The starting design was a nanobody modelled against a largely helical face of the All7355 protein from Nostocales. All structures and binding effects described here were inferred by computation, and none was observed in an experiment.

Target sequence: MTDWNQKQERFLQYNIPTRLGHLATNLARIKSFCDDVTPQDVVASLLKESLYFIEWTVPNMVQTDVDQAAQIVELGRALTRWLFNWEKIRSDSTALTQVQTEVSLWSQRVLDMSGLLSESTALA

Starting nanobody: QLQLVESGGGLVQAGGSMRLSCAASRNISLDDMGWHRQAPGKQRELVAKIMSDYISYADSVKGRFTISRDNTKNTVYLQMNSLKVEDTAVYYCAAESKLLGRTYWGQGTQVTVSS

The two are predicted to dock like this:
Amino acid sequence: MTDWNQKQERFLQYNIPTRLGHLATNLARIKSFCDDVTPQDVVASLLKESLYFIEWTVPNMVQTDVDQAAQIVELGRALTRWLFNWEKIRSDSTALTQVQTEVSLWSQRVLDMSGLLSESTALA
Amino acid sequence: QLQLVESGGGLVQAGGSMRLSCAASRNISLDDMGWHRQAPGKQRELVAKIMSDYISYADSVKGRFTISRDNTKNTVYLQMNSLKVEDTAVYYCAAESKLLGRTYWGQGTQVTVSS
Repeated sequence: MTDWNQKQERFLQYNIPTRLGHLATNLARIKSFCDDVTPQDVVASLLKESLYFIEWTVPNMVQTDVDQAAQIVELGRALTRWLFNWEKIRSDSTALTQVQTEVSLWSQRVLDMSGLLSESTALA
Repeated sequence: QLQLVESGGGLVQAGGSMRLSCAASRNISLDDMGWHRQAPGKQRELVAKIMSDYISYADSVKGRFTISRDNTKNTVYLQMNSLKVEDTAVYYCAAESKLLGRTYWGQGTQVTVSS
């Protein structure tokens, strides 16, 4: 059983770049699982977790970069739509491909916002 | 660079237990961590993977093996219970960076299960 309070406590200890890194990683995982025959729960779980990361991060972002915060809110709206429609999307190859493309682009945008690749030597 | 070092392998009797550890040289909180194994003459196979809170196991080890991680120690564990002779293999720790598109491997630790 997932303890969201404990996850939030650990997540809030990260700075904003690292939080965005975790979000971007989840988006890349979602892209990867779109190609696999996996239980719908895996992608739905990743979507749900990503929405929590957004909820926990946006308040801090609005104080430093309101334009980036607005983009992350826009991502949240897309993730919500995908989560509520996931059964329909996963059975429609055109819709699934569109989601896969969009989530890949979002993953790159979030990673760029994070600045972590500008410090990529530390990750590598 | 990311270096992964496995430890905890050795000889154990069938039905016994063993715990493997994988120490990482840097923070691994953004990486998908996993254990693979390779028996003599066989291909390397995925044993267990942990991605955030999602955990996946090969069918052959479900209910017997447990993967966990401690990000404060940059360490991943594999608890192996009810060991069988067919679990004999070199066990490898793997870290996959989805952001970099790269997988890092340890050098492996031998697990030998005797009957």

Residues are numbered sequentially along each chain, without an antibody scheme. In the binder's CDR1, Leu30 lay against the target's Gly21 and His22, Asp32 formed a salt bridge with Arg29, and Arg26 reached the backbone of Leu123. In CDR2, Met51 and Tyr54 covered the target's Arg29, Phe33 and Val42, while Ser52 and Asp53 met its Glu49 and Lys7. In CDR3, Lys98 touched the target's Arg29 and Ser32, and Leu99 and Leu100 rested on its Ala24, Leu111 and Leu123.

The first step was Lys98Leu in CDR3, replacing a lysine that lay along the target's Arg29 and hydrogen-bonded to its Ser32. Built from the starting design, the variant was predicted to be a far weaker binder. It had no reliable placement on the target, so its contacts could not be read. Losing the lysine's reach and charged tip was a plausible cause, and the starting design remained the running best.

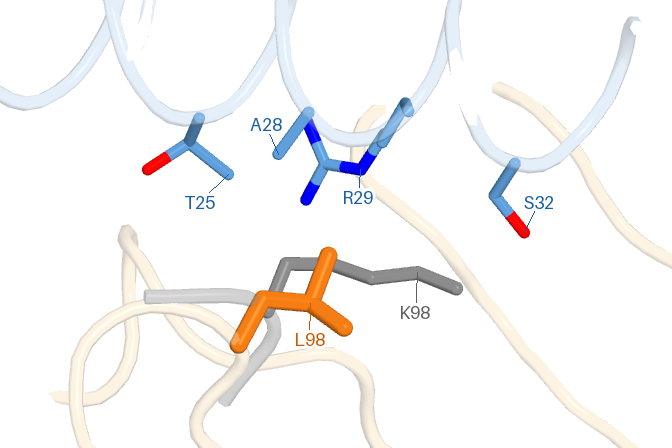
Lys98Leu, with the old side chain in gray, the new one in orange, and target residues Thr25, Ala28, Arg29 and Ser32 in blue. Each close-up shows one of several predicted models, with close polar atoms joined by dashes; the text goes by what most predictions agree on, which may be fewer bonds.

Asp53Leu changed a CDR2 aspartate that formed a salt bridge with the target's Lys7 while sitting near the like charge of its Glu49. Relative to the running best, the mutation was predicted to disfavor complex formation. The leucine touched the target's Trp4, Lys7 and Glu49, but the salt bridge was gone, as was a backbone hydrogen bond between binder Gln1 and target Ala124. The added packing apparently did not repay those polar contacts, and Asp53 stayed.

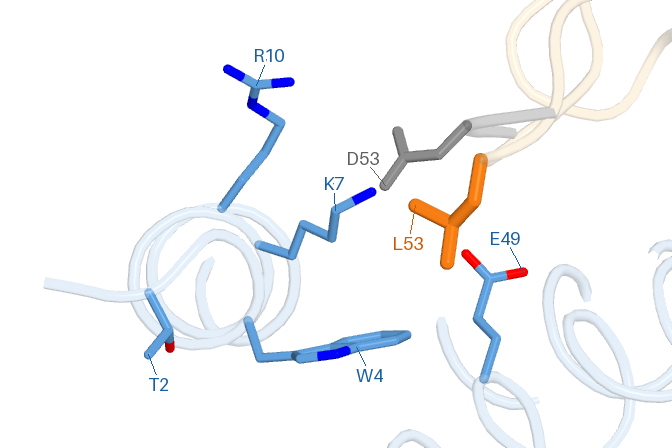
Asp53Leu beside target residues Trp4, Lys7, Arg10 and Glu49.

Leu30Phe enlarged the CDR1 residue that rested on the target's Gly21 and His22. After this mutation the computed affinity was higher, and the variant became the running best. The ring kept both contacts and also reached the target's Thr18, Leu116 and Leu123, while binder Lys98 picked up target Thr25. A glycine leaves room on the surface of a helix, and phenylalanine probably filled the space over Gly21 more fully, bridging to the nonpolar leucines nearby.

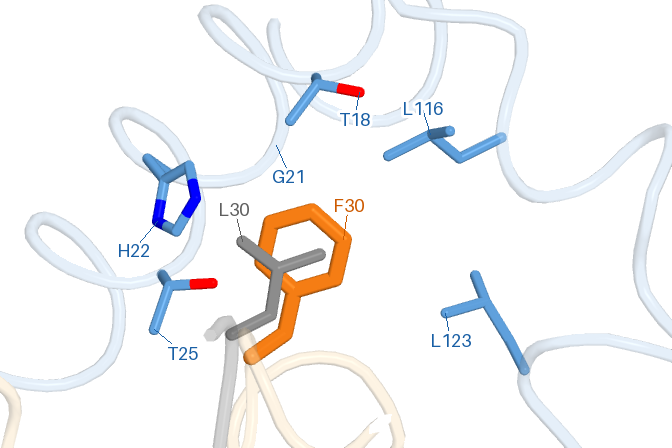
Leu30Phe among target residues Thr18, Gly21, His22, Leu116 and Leu123.

Phe30Ser put a small polar side chain in place of the ring that spanned the target's Thr18, Gly21, His22, Leu116 and Leu123. Set against the running best, its modelled binding was judged far worse. No dependable complex emerged. Serine was presumably too short and too polar to cover this patch, and the mutation was dropped.

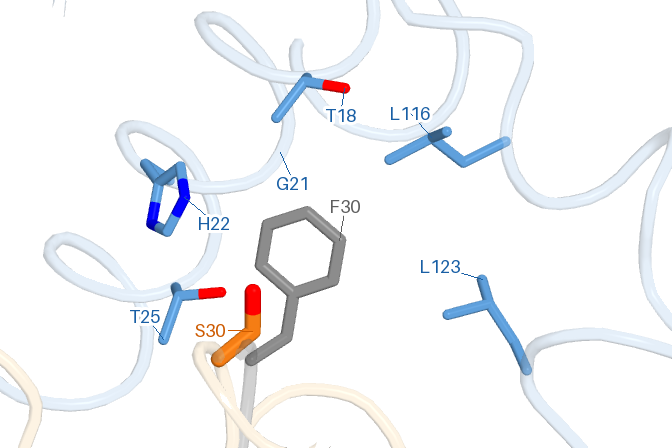
Phe30Ser laid onto the earlier design's pose, with target residues Gly21, His22, Leu116 and Leu123.

Phe30Gly removed the side chain from the same site over the target's Gly21 and His22. Its predicted binding outlook was strongly negative, and the nanobody again could not be placed with confidence. Glycine may have loosened CDR1, but the similar result with serine suggested that lost packing was explanation enough. Phe30 was retained.

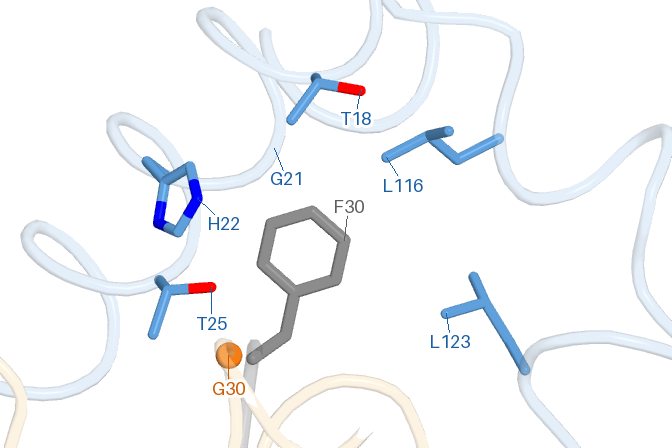
Phe30Gly laid onto the earlier design's pose, facing target residues Thr18, Gly21, His22 and Leu123.

Asp53Lys reversed the charge of the CDR2 residue that paired with the target's Lys7 near its Glu49. Made from the running best, this variant was expected to bind much more weakly, and its position on the target was uncertain. A lysine might in principle have paired with Glu49, but it also set a positive charge against Lys7. Together with the leucine result, this suggested that the bridge to Lys7 mattered more than any repulsion from Glu49, and the aspartate was kept.

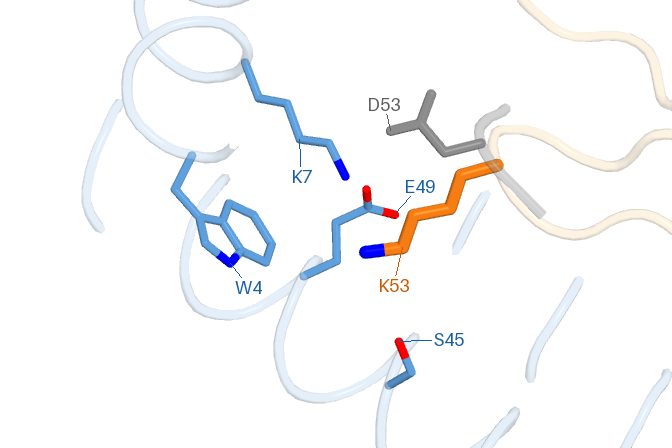
Asp53Lys with target residues Trp4, Lys7, Ser45 and Glu49.

Lys98Ser shortened the CDR3 side chain that by now ran across the target's Thr25, Ala28 and Arg29 and hydrogen-bonded to its Ser32. In the prediction, it seemed to disfavor the complex relative to the running best, and it was not kept. The pose shifted, with the serine hydrogen-bonding to target His22 and, through the backbone, to Thr25. Binder Asn27 gained a hydrogen bond to target Arg10, but Phe30 left the target's Gly21 and Leu116, and Asp53 lost its salt bridge. The long lysine may have helped hold the other loops in register.

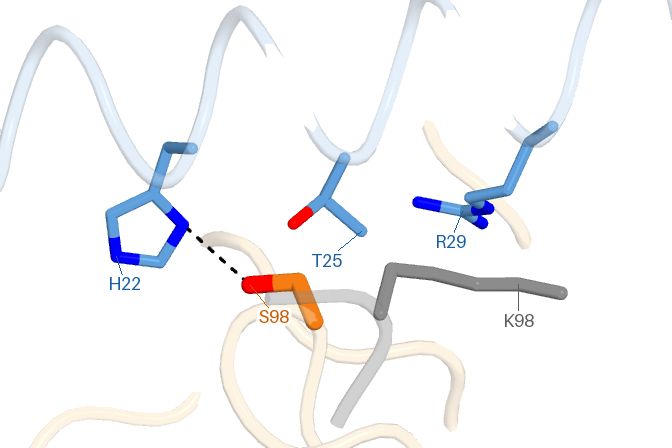
Lys98Ser with the old binder laid onto the new pose, near target residues His22, Thr25 and Arg29.

Ser29Asp added a negative charge at a CDR1 position that only grazed the target's His22. Afterward, the predicted affinity was about the same. In a shifted pose, the aspartate formed a salt bridge with target Arg10, and binder Asn27 hydrogen-bonded to target Tyr14. Phe30 exchanged the target's Gly21 and Leu116 for its Phe11 and Tyr14. The gains and losses appeared to cancel, and the running best kept Ser29.

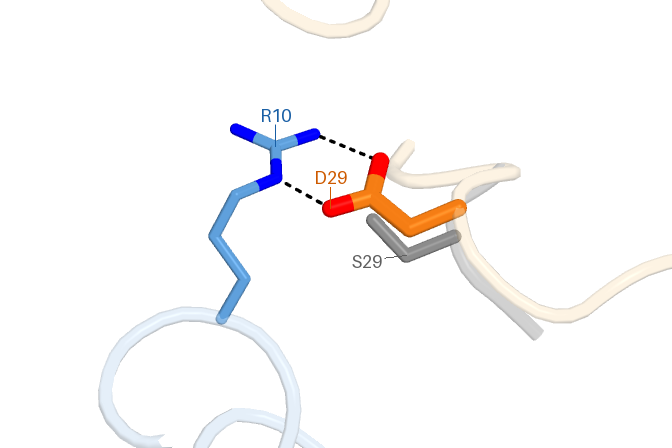
Ser29Asp and target Arg10, with the old binder laid onto the new pose.

Phe30Glu placed a carboxylate where the ring lay between the target's Gly21, His22, Leu116 and Leu123. When it was compared with the running best, its computed binding was far worse, and it was set aside. There was no trustworthy pose to inspect. Glutamate has more reach than serine, but it lacks a broad nonpolar face, and burying its charge beside leucines would probably be costly.

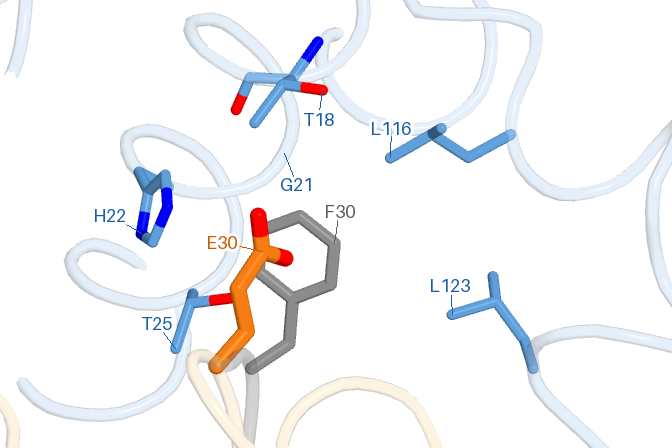
Phe30Glu laid onto the earlier design's pose, among target residues Gly21, His22, Leu116 and Leu123.

Lys98Met substituted an uncharged, unbranched chain for the lysine that crossed the target's Thr25, Ala28 and Arg29 and bonded to its Ser32. The modelled outlook for binding was negative, so Lys98 remained. Methionine preserved the packing on Thr25, Ala28 and Arg29 but made no hydrogen bond to Ser32. This suggested that the lysine's amino group contributed something that a similar shape alone could not supply.

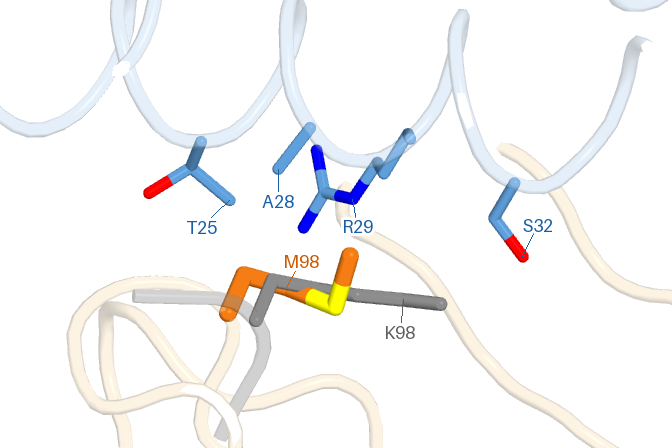
Lys98Met alongside target residues Thr25, Ala28, Arg29 and Ser32.

Met51Phe introduced a ring at the CDR2 position that leaned on the target's Arg29 and Phe33. Built from the running best, the variant was predicted to be the stronger binder, and Leu30Phe/Met51Phe was carried forward. The phenylalanine touched the same target residues as the methionine had. Elsewhere, binder Ser52 regained the hydrogen bond to target Glu49 seen in the starting design, and Lys98 lost contact with target Thr25. A flat, rigid ring may have fitted better against the aromatic and guanidinium groups, although the contacts alone did not establish this.

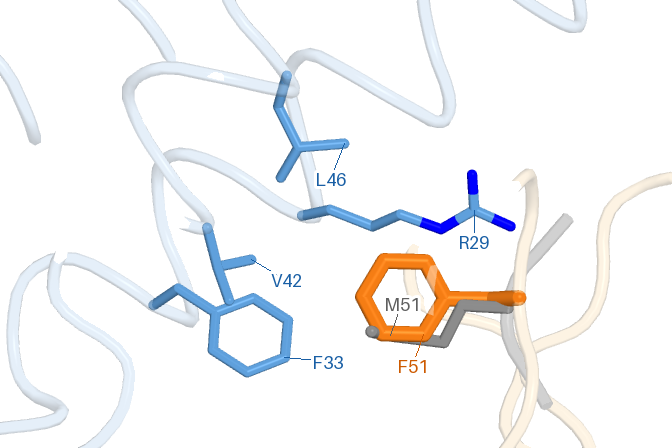
Met51Phe with target residues Arg29, Phe33, Val42 and Leu46.

Ser52Leu replaced the neighboring CDR2 serine, which hydrogen-bonded to the target's Glu49. Relative to the running best, complex formation was computed to be less favorable, and the serine stayed. Leucine pressed against Glu49 without bonding to it. Binder Tyr54 gained a hydrogen bond to target Ser45, while Lys98 came away from target Arg29. Covering a carboxylate with hydrocarbon while removing its polar partner was the likely cost.

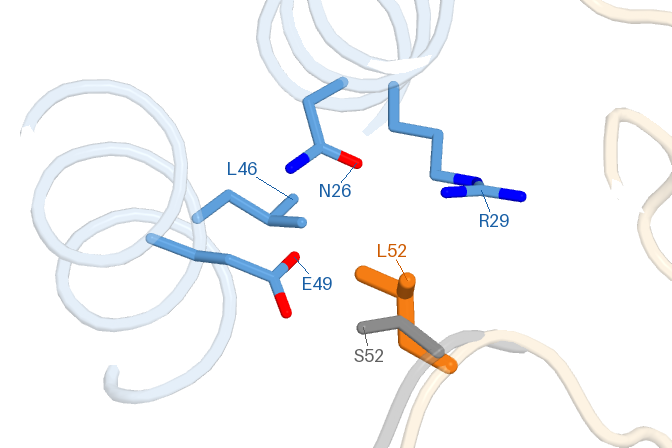
Ser52Leu near target residues Asn26, Arg29, Leu46 and Glu49.

Lys98Leu was then made in the Leu30Phe/Met51Phe background, where the lysine lay on the target's Ala28, Arg29 and Ser32. The expected affinity was lower after the mutation, and it was not adopted. This time the complex could be modelled: leucine touched Ala28 and Arg29 but missed Ser32, and binder Leu100 gained contact with target Leu123. The lysine had no hydrogen bond to Ser32 in this background, so that bond alone could not explain the preference for it. Its charge and reach probably counted too.

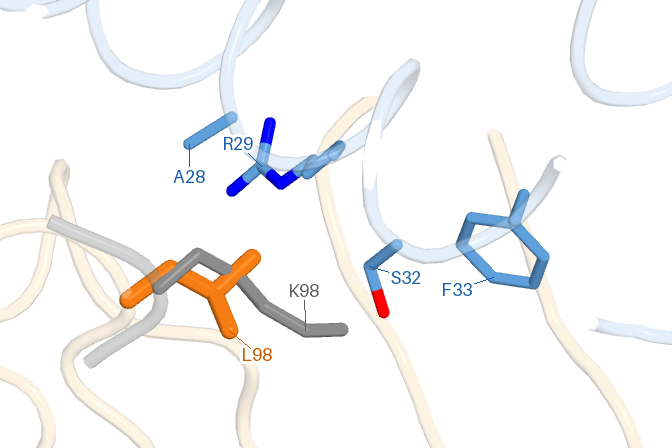
Lys98Leu against target residues Ala28, Arg29, Ser32 and Phe33.

Phe30Glu was also repeated in this background, where the ring still covered the target's Thr18, Gly21, His22, Leu116 and Leu123. Weighed against the running best, its predicted binding was judged far worse, with no convincing arrangement of the two proteins. Having Phe51 in CDR2 evidently did not make the nonpolar contact in CDR1 dispensable, and Phe30 stayed.

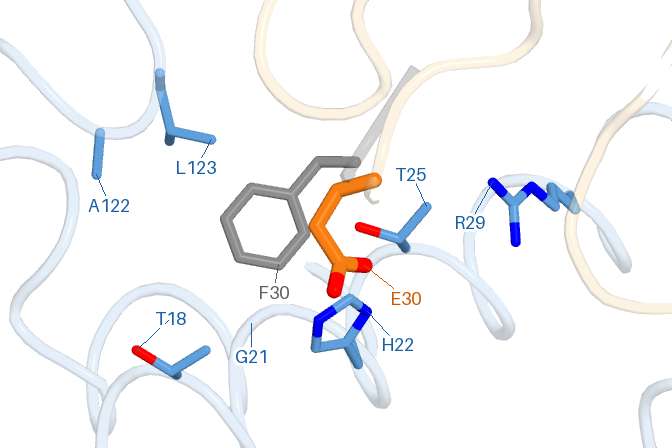
Phe30Glu laid onto the earlier design's pose, with target residues Gly21, His22, Thr25, Ala122 and Leu123.

Leu99His put a polar ring at the CDR3 position that nestled against the target's Ala24, Thr25 and Leu111. The computed binding outlook was unfavorable, and the leucine was kept. Histidine maintained all of those contacts and added a hydrogen bond to Thr25. That bond probably did not cover the cost of stripping water from an imidazole beside the nonpolar Ala24 and Leu111.

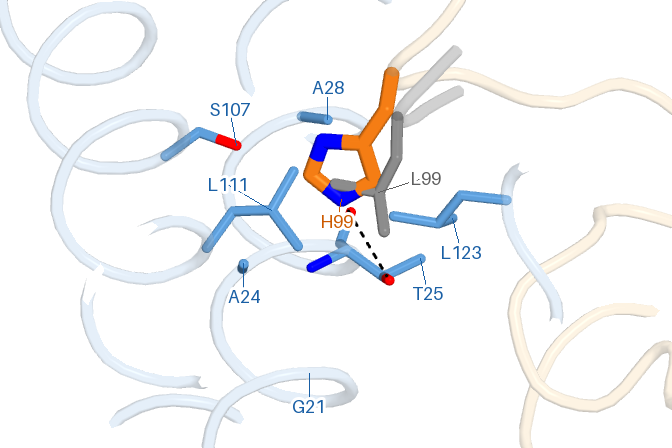
Leu99His among target residues Ala24, Thr25, Ser107 and Leu111.

Ser97Asn altered a CDR3 residue that had no consistent contact with the target. Derived from the running best, the variant was predicted to bind more strongly and took its place. The asparagine only brushed the target's Leu123, while binder Leu100 settled against that same residue. An effect on the shape of the loop was possible, but the contacts did not clearly explain the gain.

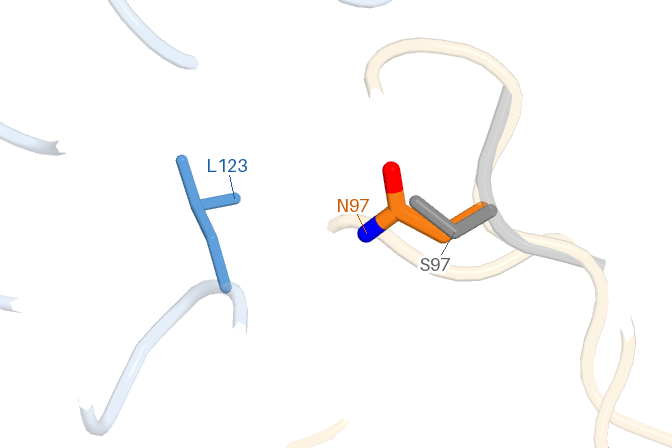
Ser97Asn beside target Leu123.

The best design overall was Leu30Phe/Met51Phe/Ser97Asn, which had a confidently modelled interface and was predicted to bind far better than the starting nanobody.

Final sequence: QLQLVESGGGLVQAGGSMRLSCAASRNISFDDMGWHRQAPGKQRELVAKIFSDYISYADSVKGRFTISRDNTKNTVYLQMNSLKVEDTAVYYCAAENKLLGRTYWGQGTQVTVSS

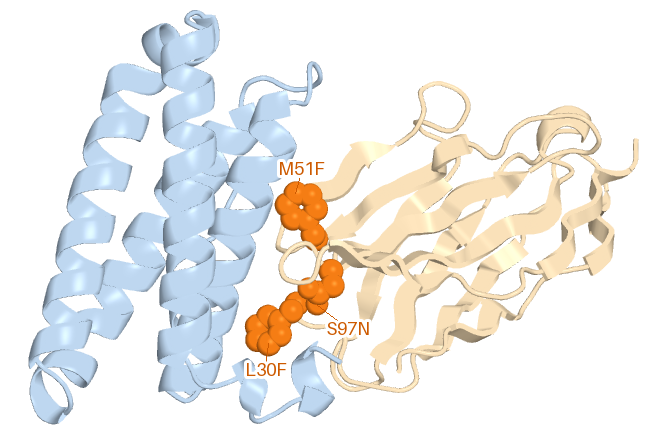
The whole final complex, with the target in pale blue, the binder in pale orange, and the side chains of Leu30Phe/Met51Phe/Ser97Asn as orange spheres.

Taken together, the predictions favored a binder with large nonpolar side chains at a few sites and well-matched polar groups around them. Binder position 30 did best with an aromatic ring over the target's Gly21, His22, Leu116 and Leu123, and small or acidic replacements there were heavily penalized. Position 51 favored phenylalanine over methionine against the target's Arg29 and Phe33, and position 99 favored leucine over histidine against its Ala24 and Leu111.

Among the binder's polar positions, the predictions favored a small hydrogen-bond donor at 52 for target Glu49, an acid at 53 for target Lys7, and lysine at 98 along the target's Ala28, Arg29 and Ser32. Asparagine was preferred at 97 for reasons that remained unclear. The salt bridge from binder Asp32 to target Arg29 and the packing of Tyr54 and Leu100 appeared in both the starting and final models, but were never tested by mutation. The changes to avoid, on these predictions, were removing the ring at 30, reversing the charge at 53, shortening the lysine at 98, and trading the polar groups at 52, 53 or 98 for nonpolar ones.